Engineering an antibody against ribosomal protein bL17

The target is the bacterial large ribosomal subunit protein bL17: MNHGISLRKLGFYPSYRKSVLRNLATSLILNGRIETTEARAKEVRRIVDKLITKAKEDNLNTRRYAHSVLFDKEAVYKLFELAKEYKDRPGGYTRILKLAKYRRGDGTPLVLIELVKE

The starting binder is an antibody Fv: VH: QVQLQQSGPRLVRPSQTLSLTCAISGDSISSRFRLWSWIRQSPSRGLEWLGRTYYTYKFIDDYAVSVKSRITVNPDTSRNQFTLQLNSVTPEDTALYYCARDVQEKMRFGYAFGYWGQGTLVTVSS VL: QSALTQPASVSGSPGQSITISCTGTSSEVGVSELVSWYQQHPDKAPKVLLYEVSKRPSGVSSRFSGSKSGNTASLTISGLQAEDQADYHCSSLVSISLEVFGGGTKLTVL

Backbone model:
């Protein structure tokens, strides 16, 4: 990320983008599936993969990390339950599927991202 | 084997509520990675997906825009079933109604209807 | 109106291959990678043949195959048999909360 004042214009604030991605990750954990843009889905996949990997070890440090990312205590609870199901799997906790749908206005392609156990 | 058994009245008066039940055997309504849907079929509209429910830490519903103001899909974990309620019916709601569960291959949502109930022909008329 | 267009009917002779198309009818709504195909005999519930374009559930003959190119999905039935005479439906997940079906295709085996 470039350090610079120009990156703070027009809603590109790092804290705003991080908040959007944290909301999406929270929703994915809670609902199992969300619809968003491809770019956001790829970022959410990275966040959730890291969360699940860390949550395989249930201790104070990993719970603090989960609480620092997820907005909802029920999402943190669900994350640690999911991590038990993924214990023998080193990755591949989500899939991204292209929908034939585009965001009105700018035509940005929409995708479905969902939790999977393959 | 997963089986879906439908029940409910076959004749409904206009403006009343259509109510159908789908009983599940060989699976649980609260199983993860399962989509539980209602679909109807008529000569004028063909097959039409109406809505679904599925479980994560709670039940979540998705409804087709065409019926969203009138539809409710209710899971019942104690009886292992789910119901369709469609309010304010008209003769255009006359159709063969199916419940369905998604195909399951690898513990993920399938989005295809792999298991179907036997169907219930519901007539809406005076 | 259906968001997915299928031919109303197709026909073929035993042993031939036939293809049924399923095409999106809107530039904003089309055929996704979550396309499925169903076979429906008279007075019976539909039976899934394919999902996710080309995946066959257990117990479905390898004579049924699927593909997608752009906004069109295709079901191909090879080695056509008399019992293949039925209606065929496509469907697609269009958004997280919306599944749509095509209008259906009647296959006649000559």
């Amino acid at each position: 990320m470039n350090h610079g004042i120009s990156l703070r214009k027009l809603g590109f604030y790092p804290s705003y983008r991080k908040s959007v991605l944290r909301n999406l990750a929270t929703s994915l954990i809670l609902n199992g599936r969300i619809e968003t843009t491809e770019a956001r889905a790829k970022e959410v996949r990275r966040i959730v993969d890291k969360l699940i990997t860390k949550a395989k070890e249930d201790n104070l440090n990993t719970r603090r990390y989960a609480h620092s990312v997820l907005f909802d205590k029920e999402a943190v609870y669900k994350l640690f339950e999911l991590a038990k199901e993924y214990k023998d799997r080193p990755g591949g906790y989500t899939r991204i599927l292209k929908l034939a749908k585009y965001r009105r206005g700018d035509g940005t392609p929409l995708v479905l991202i969902e939790l999977v156990k393959e | 084997q997963v089986q879906l058994q439908q029940s409910g009245p076959r004749l409904v008066r206009p403006s009343q509520t259509l109510s159908l039940t789908c009983a599940i055997s060989g699976d649980s309504i609260s199983s993860r990675f399962r989509l539980w849907s209602w679909i109807r079929q008529s000569p004028s509209r063909g097959l039409e997906w109406l809505g679904r429910t599925y479980y994560t830490y709670k039940f979540i519903d998705d409804y087709a825009v065409s019926v969203k103001s009138r539809i409710t899909v209710n899971p019942d974990t104690s009886r292992n079933q789910f119901t369709l309620q469609l309010n304010s019916v008209t003769p255009e709601d006359t159709a063969l109604y199916y419940c369905a569960r998604d195909v399951q291959e690898k513990m993920r949502f399938g989005y295809a209807f792999g298991y179907w109930g036997q169907g219930t022909l519901v007539t809406v008329s005076s | 109106q259906s968001a997915l267009t299928q031919p109303a009917s197709v026909s073929g002779s035993p042993g031939q291959s036939i293809t049924i198309s399923c095409t999106g009818t809107s530039s904003e709504v089309g055929v996704s990678e979550l396309v499925s195909w169903y076979q429906q005999h008279p007075d019976k519930a539909p039976k899934v043949l394919l999902y996710e374009v080309s995946k066959r559930p257990s117990g479905v003959s390898s004579r049924f195959s699927g593909s997608k190119s752009g906004n069109t999905a295709s079901l191909t039935i090879s080695g056509l048999q008399a019992e293949d005479q039925a209606d065929y439906h496509c469907s697609s997940l269009v958004s997280i909360s919306l599944e749509v079906f095509g209008g259906g295709t009647k296959l006649t085996v000559l």

Residues are numbered sequentially along each chain, not by an antibody convention. However plausible they seem, all structures and binding effects here are computed, not measured.

The site centers on target strands carrying Arg33 to Glu35, Arg95 to Lys98, and Leu112 to Leu115. Target Arg33 meets heavy-chain Tyr54, Asp62, Phe109 and Tyr111, while heavy-chain Arg108 lies against target Arg95 and Val116. Light-chain Leu34 and Leu93 cover target Leu97 and Leu99, respectively. Each round modifies the working design, the best found so far.

Round 1 combines light-chain Ser27Leu and Ser95Gly. Predicted affinity is essentially unchanged, and neither is kept. Light-chain position 27 only grazes target Tyr102 with either side chain. The glycine loosens the serine's packing against target Lys101, while heavy-chain Tyr54 gains a hydrogen bond to the target Asn31 backbone.

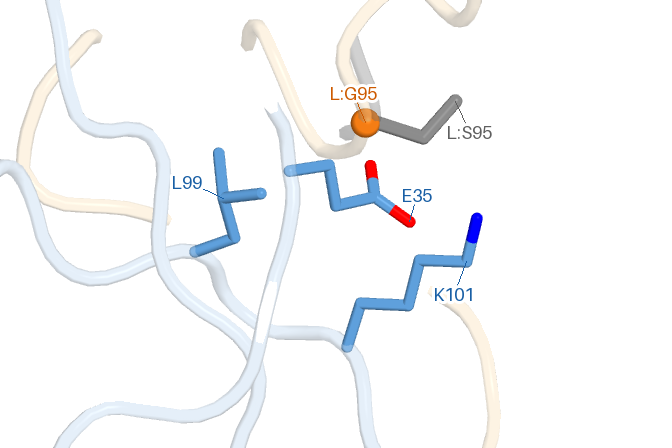
Light-chain Ser95Gly, with the old side chain gray, the new residue orange, and target Glu35, Leu99 and Lys101 blue. Throughout, dashed lines are the polar contacts of just the one model drawn; only those that persist from model to model count as bonds in the text.

Round 2 tries light-chain Ile96Leu, which is predicted to be tolerated but brings no gain and is not retained. Leucine loses contact with target Leu112 yet preserves the backbone hydrogen bonds and packing along target Arg33 to Glu35. The exact branching of this side chain seems unimportant.

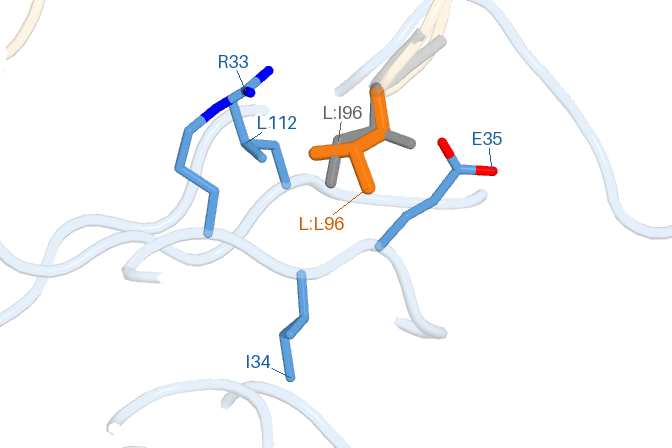
Light-chain Ile96Leu beside target Arg33, Ile34, Glu35 and Leu112.

In round 3, light-chain Leu34Ile accompanies Leu93Asp. Predicted affinity decreases, and both are dropped. Isoleucine still rests on target Leu97, but aspartate largely gives up the contact with target Leu99. Placing a carboxylate beside a hydrophobic side chain is the likelier cost, though the two effects are not separated.

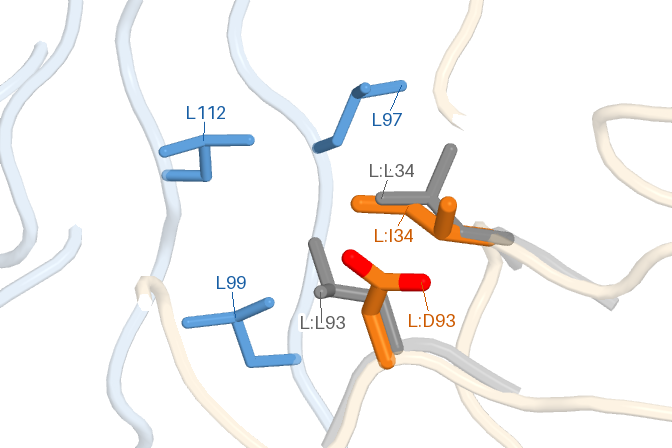
Light-chain Leu34Ile and Leu93Asp with target Leu97, Leu99 and Leu112.

Round 4 pairs heavy-chain Phe33Tyr with light-chain Val31Asn. Predicted affinity increases, and this becomes the working design. Where valine only brushed target Ala100, the asparagine amide can hydrogen-bond to target Tyr102. Tyrosine extends phenylalanine's faint contact with target Leu115 to Tyr86, Val116 and Lys117. Contacts also shift elsewhere, with heavy-chain Tyr111 reaching target Leu97, so neither substitution can take sole credit.

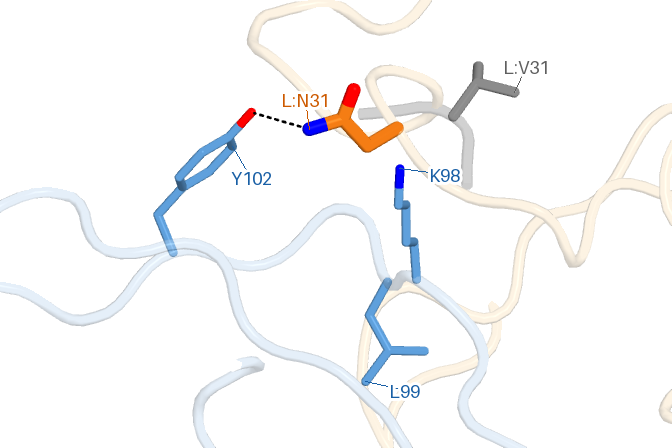
Light-chain Val31Asn near target Lys98, Leu99 and Tyr102, with the earlier binder superimposed on the new pose.

Round 5 introduces light-chain Leu34Arg. It is strongly disfavored by the calculation and is discarded. The leucine lay against target Leu97, whereas the variant cannot be placed reliably on the target, leaving its contacts unknown. A long, charged side chain probably fits poorly on this hydrophobic patch, especially near positive target Arg95.

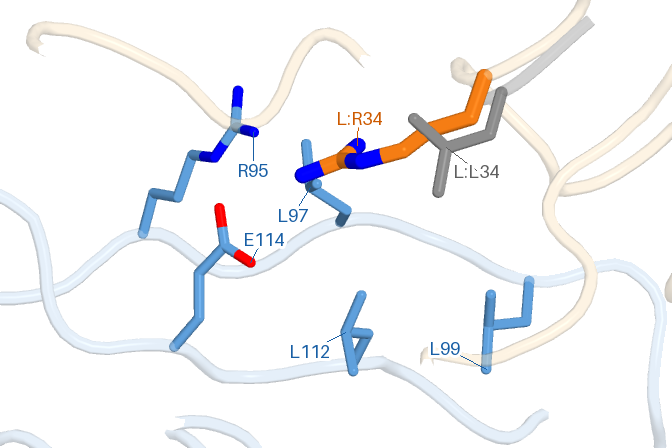
Light-chain Leu34Arg, overlaid on the earlier pose, with target Arg95, Leu97, Leu99, Leu112 and Glu114.

Round 6 brings together heavy-chain Lys106Tyr and Met107Gly and light-chain Ser95Glu. The variant comes out behind in the prediction and is set aside. Tyrosine remains peripheral, like the lysine. Glycine keeps the backbone hydrogen bond to target Lys117 but loses methionine's packing there. Glutamate adds a salt bridge to target Lys101 yet also approaches target Glu35, so repulsion may offset the attraction.

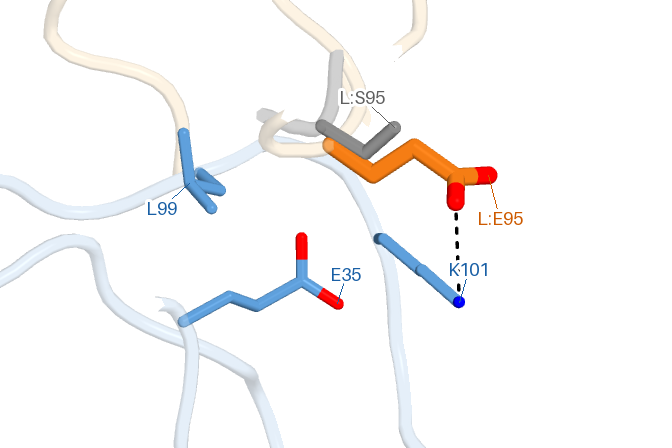
Light-chain Ser95Glu among target Glu35, Leu99 and Lys101.

Round 7 reverses a charge with heavy-chain Arg108Glu. Predicted affinity is lower, so arginine stays. Despite the like charge of target Arg95, arginine packed against that residue and Val116 and formed a salt bridge with target Glu118. Glutamate holds no lasting contact, and neighboring heavy-chain Met107 lets go of target Lys117. Arginine's contacts apparently outweigh the repulsion.

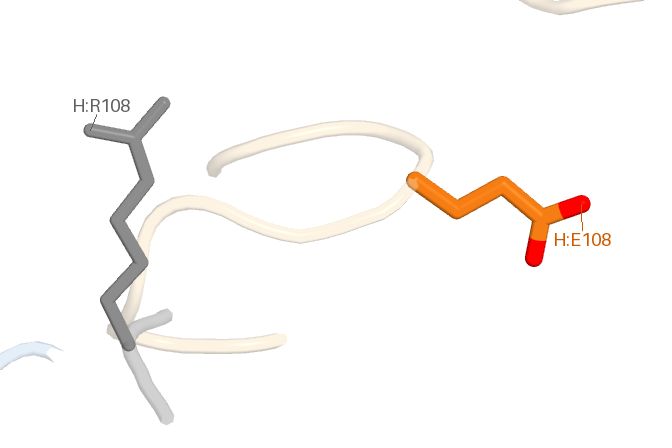
Heavy-chain Arg108Glu, with the earlier binder superimposed on the new pose and no target residue near enough to draw.

Round 8 alters three aromatic residues through heavy-chain Tyr33Val, Tyr57Ala and Phe109Tyr. The combination is predicted to be severely damaging and is rejected. Valine withdraws from the region around target Leu115, and alanine cannot match tyrosine's packing against target Leu30. The new tyrosine retains the backbone hydrogen bond to target Arg95 but leans on target Glu114 instead of Arg33. Lost aromatic packing is a plausible shared cause.

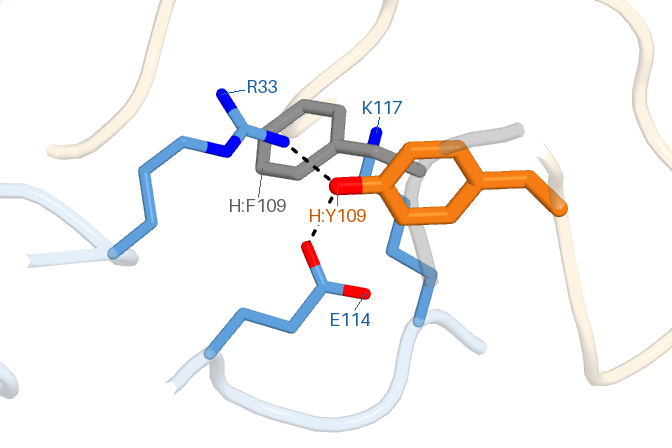
Heavy-chain Phe109Tyr near target Arg33, Glu114 and Lys117, with the earlier binder superimposed on the new pose.

Round 9 joins heavy-chain Met107Gly and Phe109Trp with light-chain Val29Ile. Predicted affinity is higher, and all three enter the working design. Tryptophan keeps phenylalanine's contacts with target Arg33 and Arg95, and its larger ring also reaches target Gly32 and Glu114. Glycine again retains only the backbone bond to target Lys117, and isoleucine, like valine, merely skims target Ala100. The broader ring is the most evident explanation, though it is not tested alone. The gain comes despite lost hydrogen bonds, including that between light-chain Asn31 and target Tyr102.

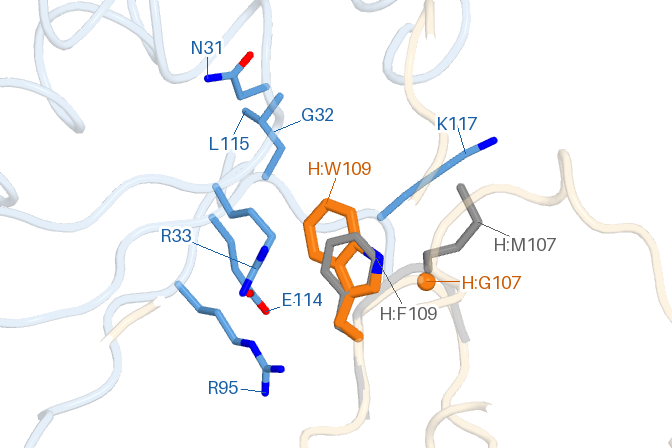
Heavy-chain Phe109Trp and Met107Gly with target residues including Gly32, Arg33, Arg95, Glu114 and Lys117.

Round 10 tests heavy-chain Tyr57Ile and Tyr111His. The pair comes out about level in the prediction, and the working design stands. Isoleucine exchanges contact with target Leu30 for Glu74 and Lys78. Histidine keeps target Leu112 and the hydrogen bond to Glu114 but loses Arg33 and Leu97. Gains and losses may balance.

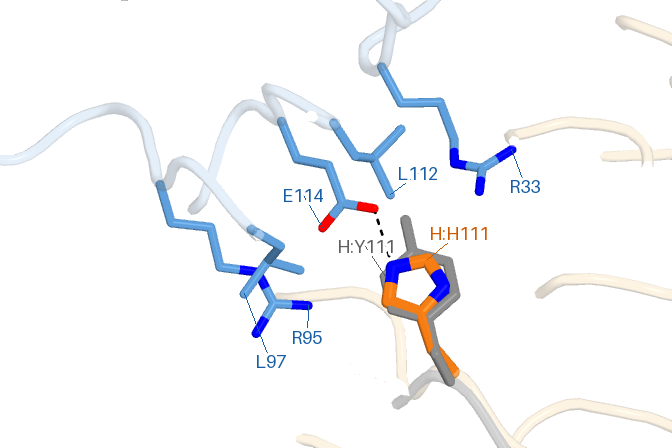
Heavy-chain Tyr111His with target Arg33, Arg95, Leu97, Leu112 and Glu114.

Round 11 makes heavy-chain Ile60Val and Arg108Glu along with light-chain Val94Gln. The set is disfavored by the calculation and is not kept. Heavy-chain position 60 still touches target Asn31, but glutamine forfeits valine's packing and backbone hydrogen bond with target Lys101. This time glutamate stays against target Arg95 and Val116, forming a salt bridge with Arg95 in place of arginine's bridge to Glu118. A complementary charge pair evidently does not guarantee a predicted gain.

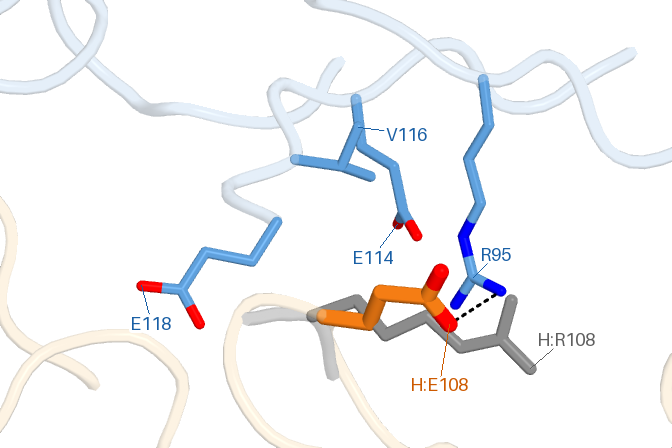
Heavy-chain Arg108Glu with target Arg95, Glu114, Val116 and Glu118.

Round 12 combines heavy-chain Tyr33Ser with light-chain Asn31Tyr and Glu33Val. Predicted affinity decreases sharply, and none is carried forward. Serine makes no stable contact where tyrosine bordered target Leu115. Valine preserves packing with target Leu97 but loses glutamate's packing against target Lys98 and its hydrogen bonds to that backbone. The new light-chain tyrosine does settle against Lys98, apparently without making up the loss.

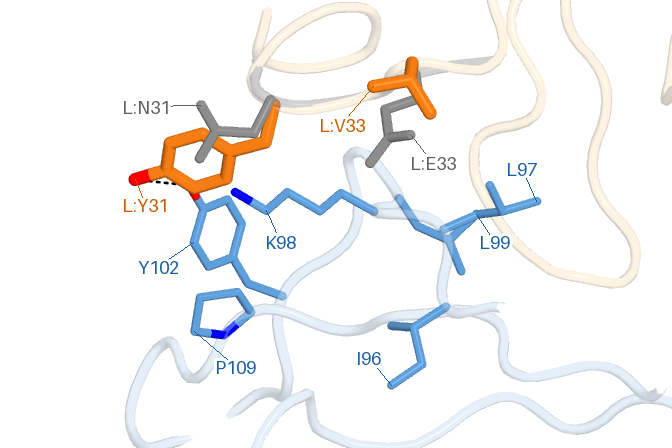
Light-chain Glu33Val and Asn31Tyr with target residues including Leu97, Lys98, Leu99 and Tyr102.

In round 13, heavy-chain Gly107Ser accompanies light-chain Ser26Thr and Ser32Asn. Predicted affinity is lower, leaving the working design unchanged. Serine adds packing with target Lys117 and Glu118, asparagine adds target Leu99, and threonine loses faint contacts with target Ala100 and Tyr102. Nearby, light-chain Glu33 loses a hydrogen bond to the target Lys98 backbone. These mixed changes do not clearly explain the result.

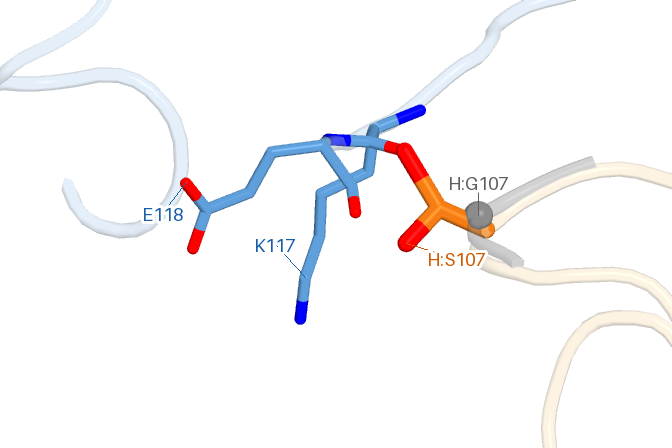
Heavy-chain Gly107Ser beside target Lys117 and Glu118.

Round 14 introduces heavy-chain Arg32Ser. It is predicted to be advantageous and is adopted. Arginine formed a salt bridge with target Glu85 but sat close to positive target Lys78. Serine has neither interaction and only grazes target Lys117, while adjacent heavy-chain Tyr33 now packs against target Leu115 and hydrogen-bonds to its backbone. The smaller, neutral residue probably relieves repulsion and lets its neighbor settle.

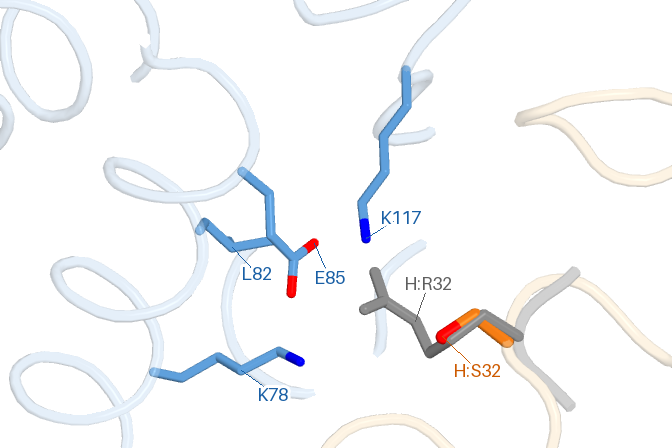
Heavy-chain Arg32Ser with target Lys78, Leu82, Glu85 and Lys117.

The best design carries heavy-chain Arg32Ser, Phe33Tyr, Met107Gly and Phe109Trp, with light-chain Val29Ile and Val31Asn. It comes out far ahead of the starting antibody in the prediction, and its interface is modelled with confidence.

Its sequence is: VH: QVQLQQSGPRLVRPSQTLSLTCAISGDSISSSYRLWSWIRQSPSRGLEWLGRTYYTYKFIDDYAVSVKSRITVNPDTSRNQFTLQLNSVTPEDTALYYCARDVQEKGRWGYAFGYWGQGTLVTVSS VL: QSALTQPASVSGSPGQSITISCTGTSSEIGNSELVSWYQQHPDKAPKVLLYEVSKRPSGVSSRFSGSKSGNTASLTISGLQAEDQADYHCSSLVSISLEVFGGGTKLTVL

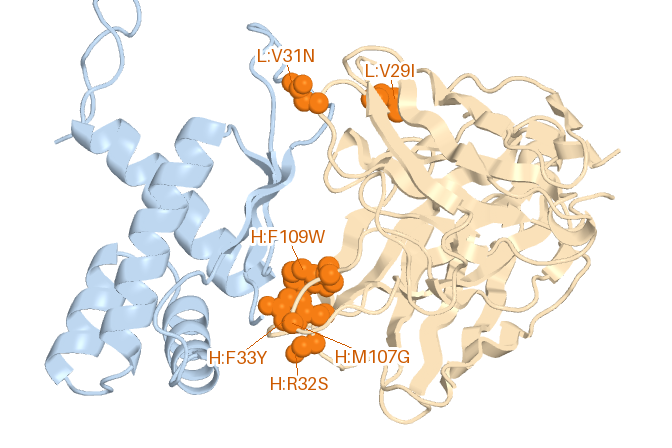
The whole complex, with the target pale blue, the binder pale orange, and side chains that differ from the start as orange spheres.

Against this target, the predictions favor aromatic cover over target Arg33 and Glu114, supplied by heavy-chain Trp109 and Tyr111, although histidine at 111 is tolerated in one combination. Around this core they favor a small, neutral residue at heavy-chain 32, tyrosine at heavy-chain 33 against target Leu115, and arginine at heavy-chain 108. Heavy-chain 107 can hold target Lys117 through its backbone alone.

On the light chain, they favor hydrophobic side chains at positions 34 and 96, facing target Leu97 and Ile34, and the hydrogen bonds from light-chain Glu33 and Val94 to the backbone of target Lys98 and Lys101. The clearest things to avoid are arginine at light-chain 34 and glutamate at heavy-chain 108, each tested alone. Combined substitutions also argue, less directly, against shrinking heavy-chain Tyr33 or placing aspartate at light-chain 93. Throughout, a salt bridge is a poor guide to predicted affinity unless the surrounding packing and neighboring charges are weighed with it.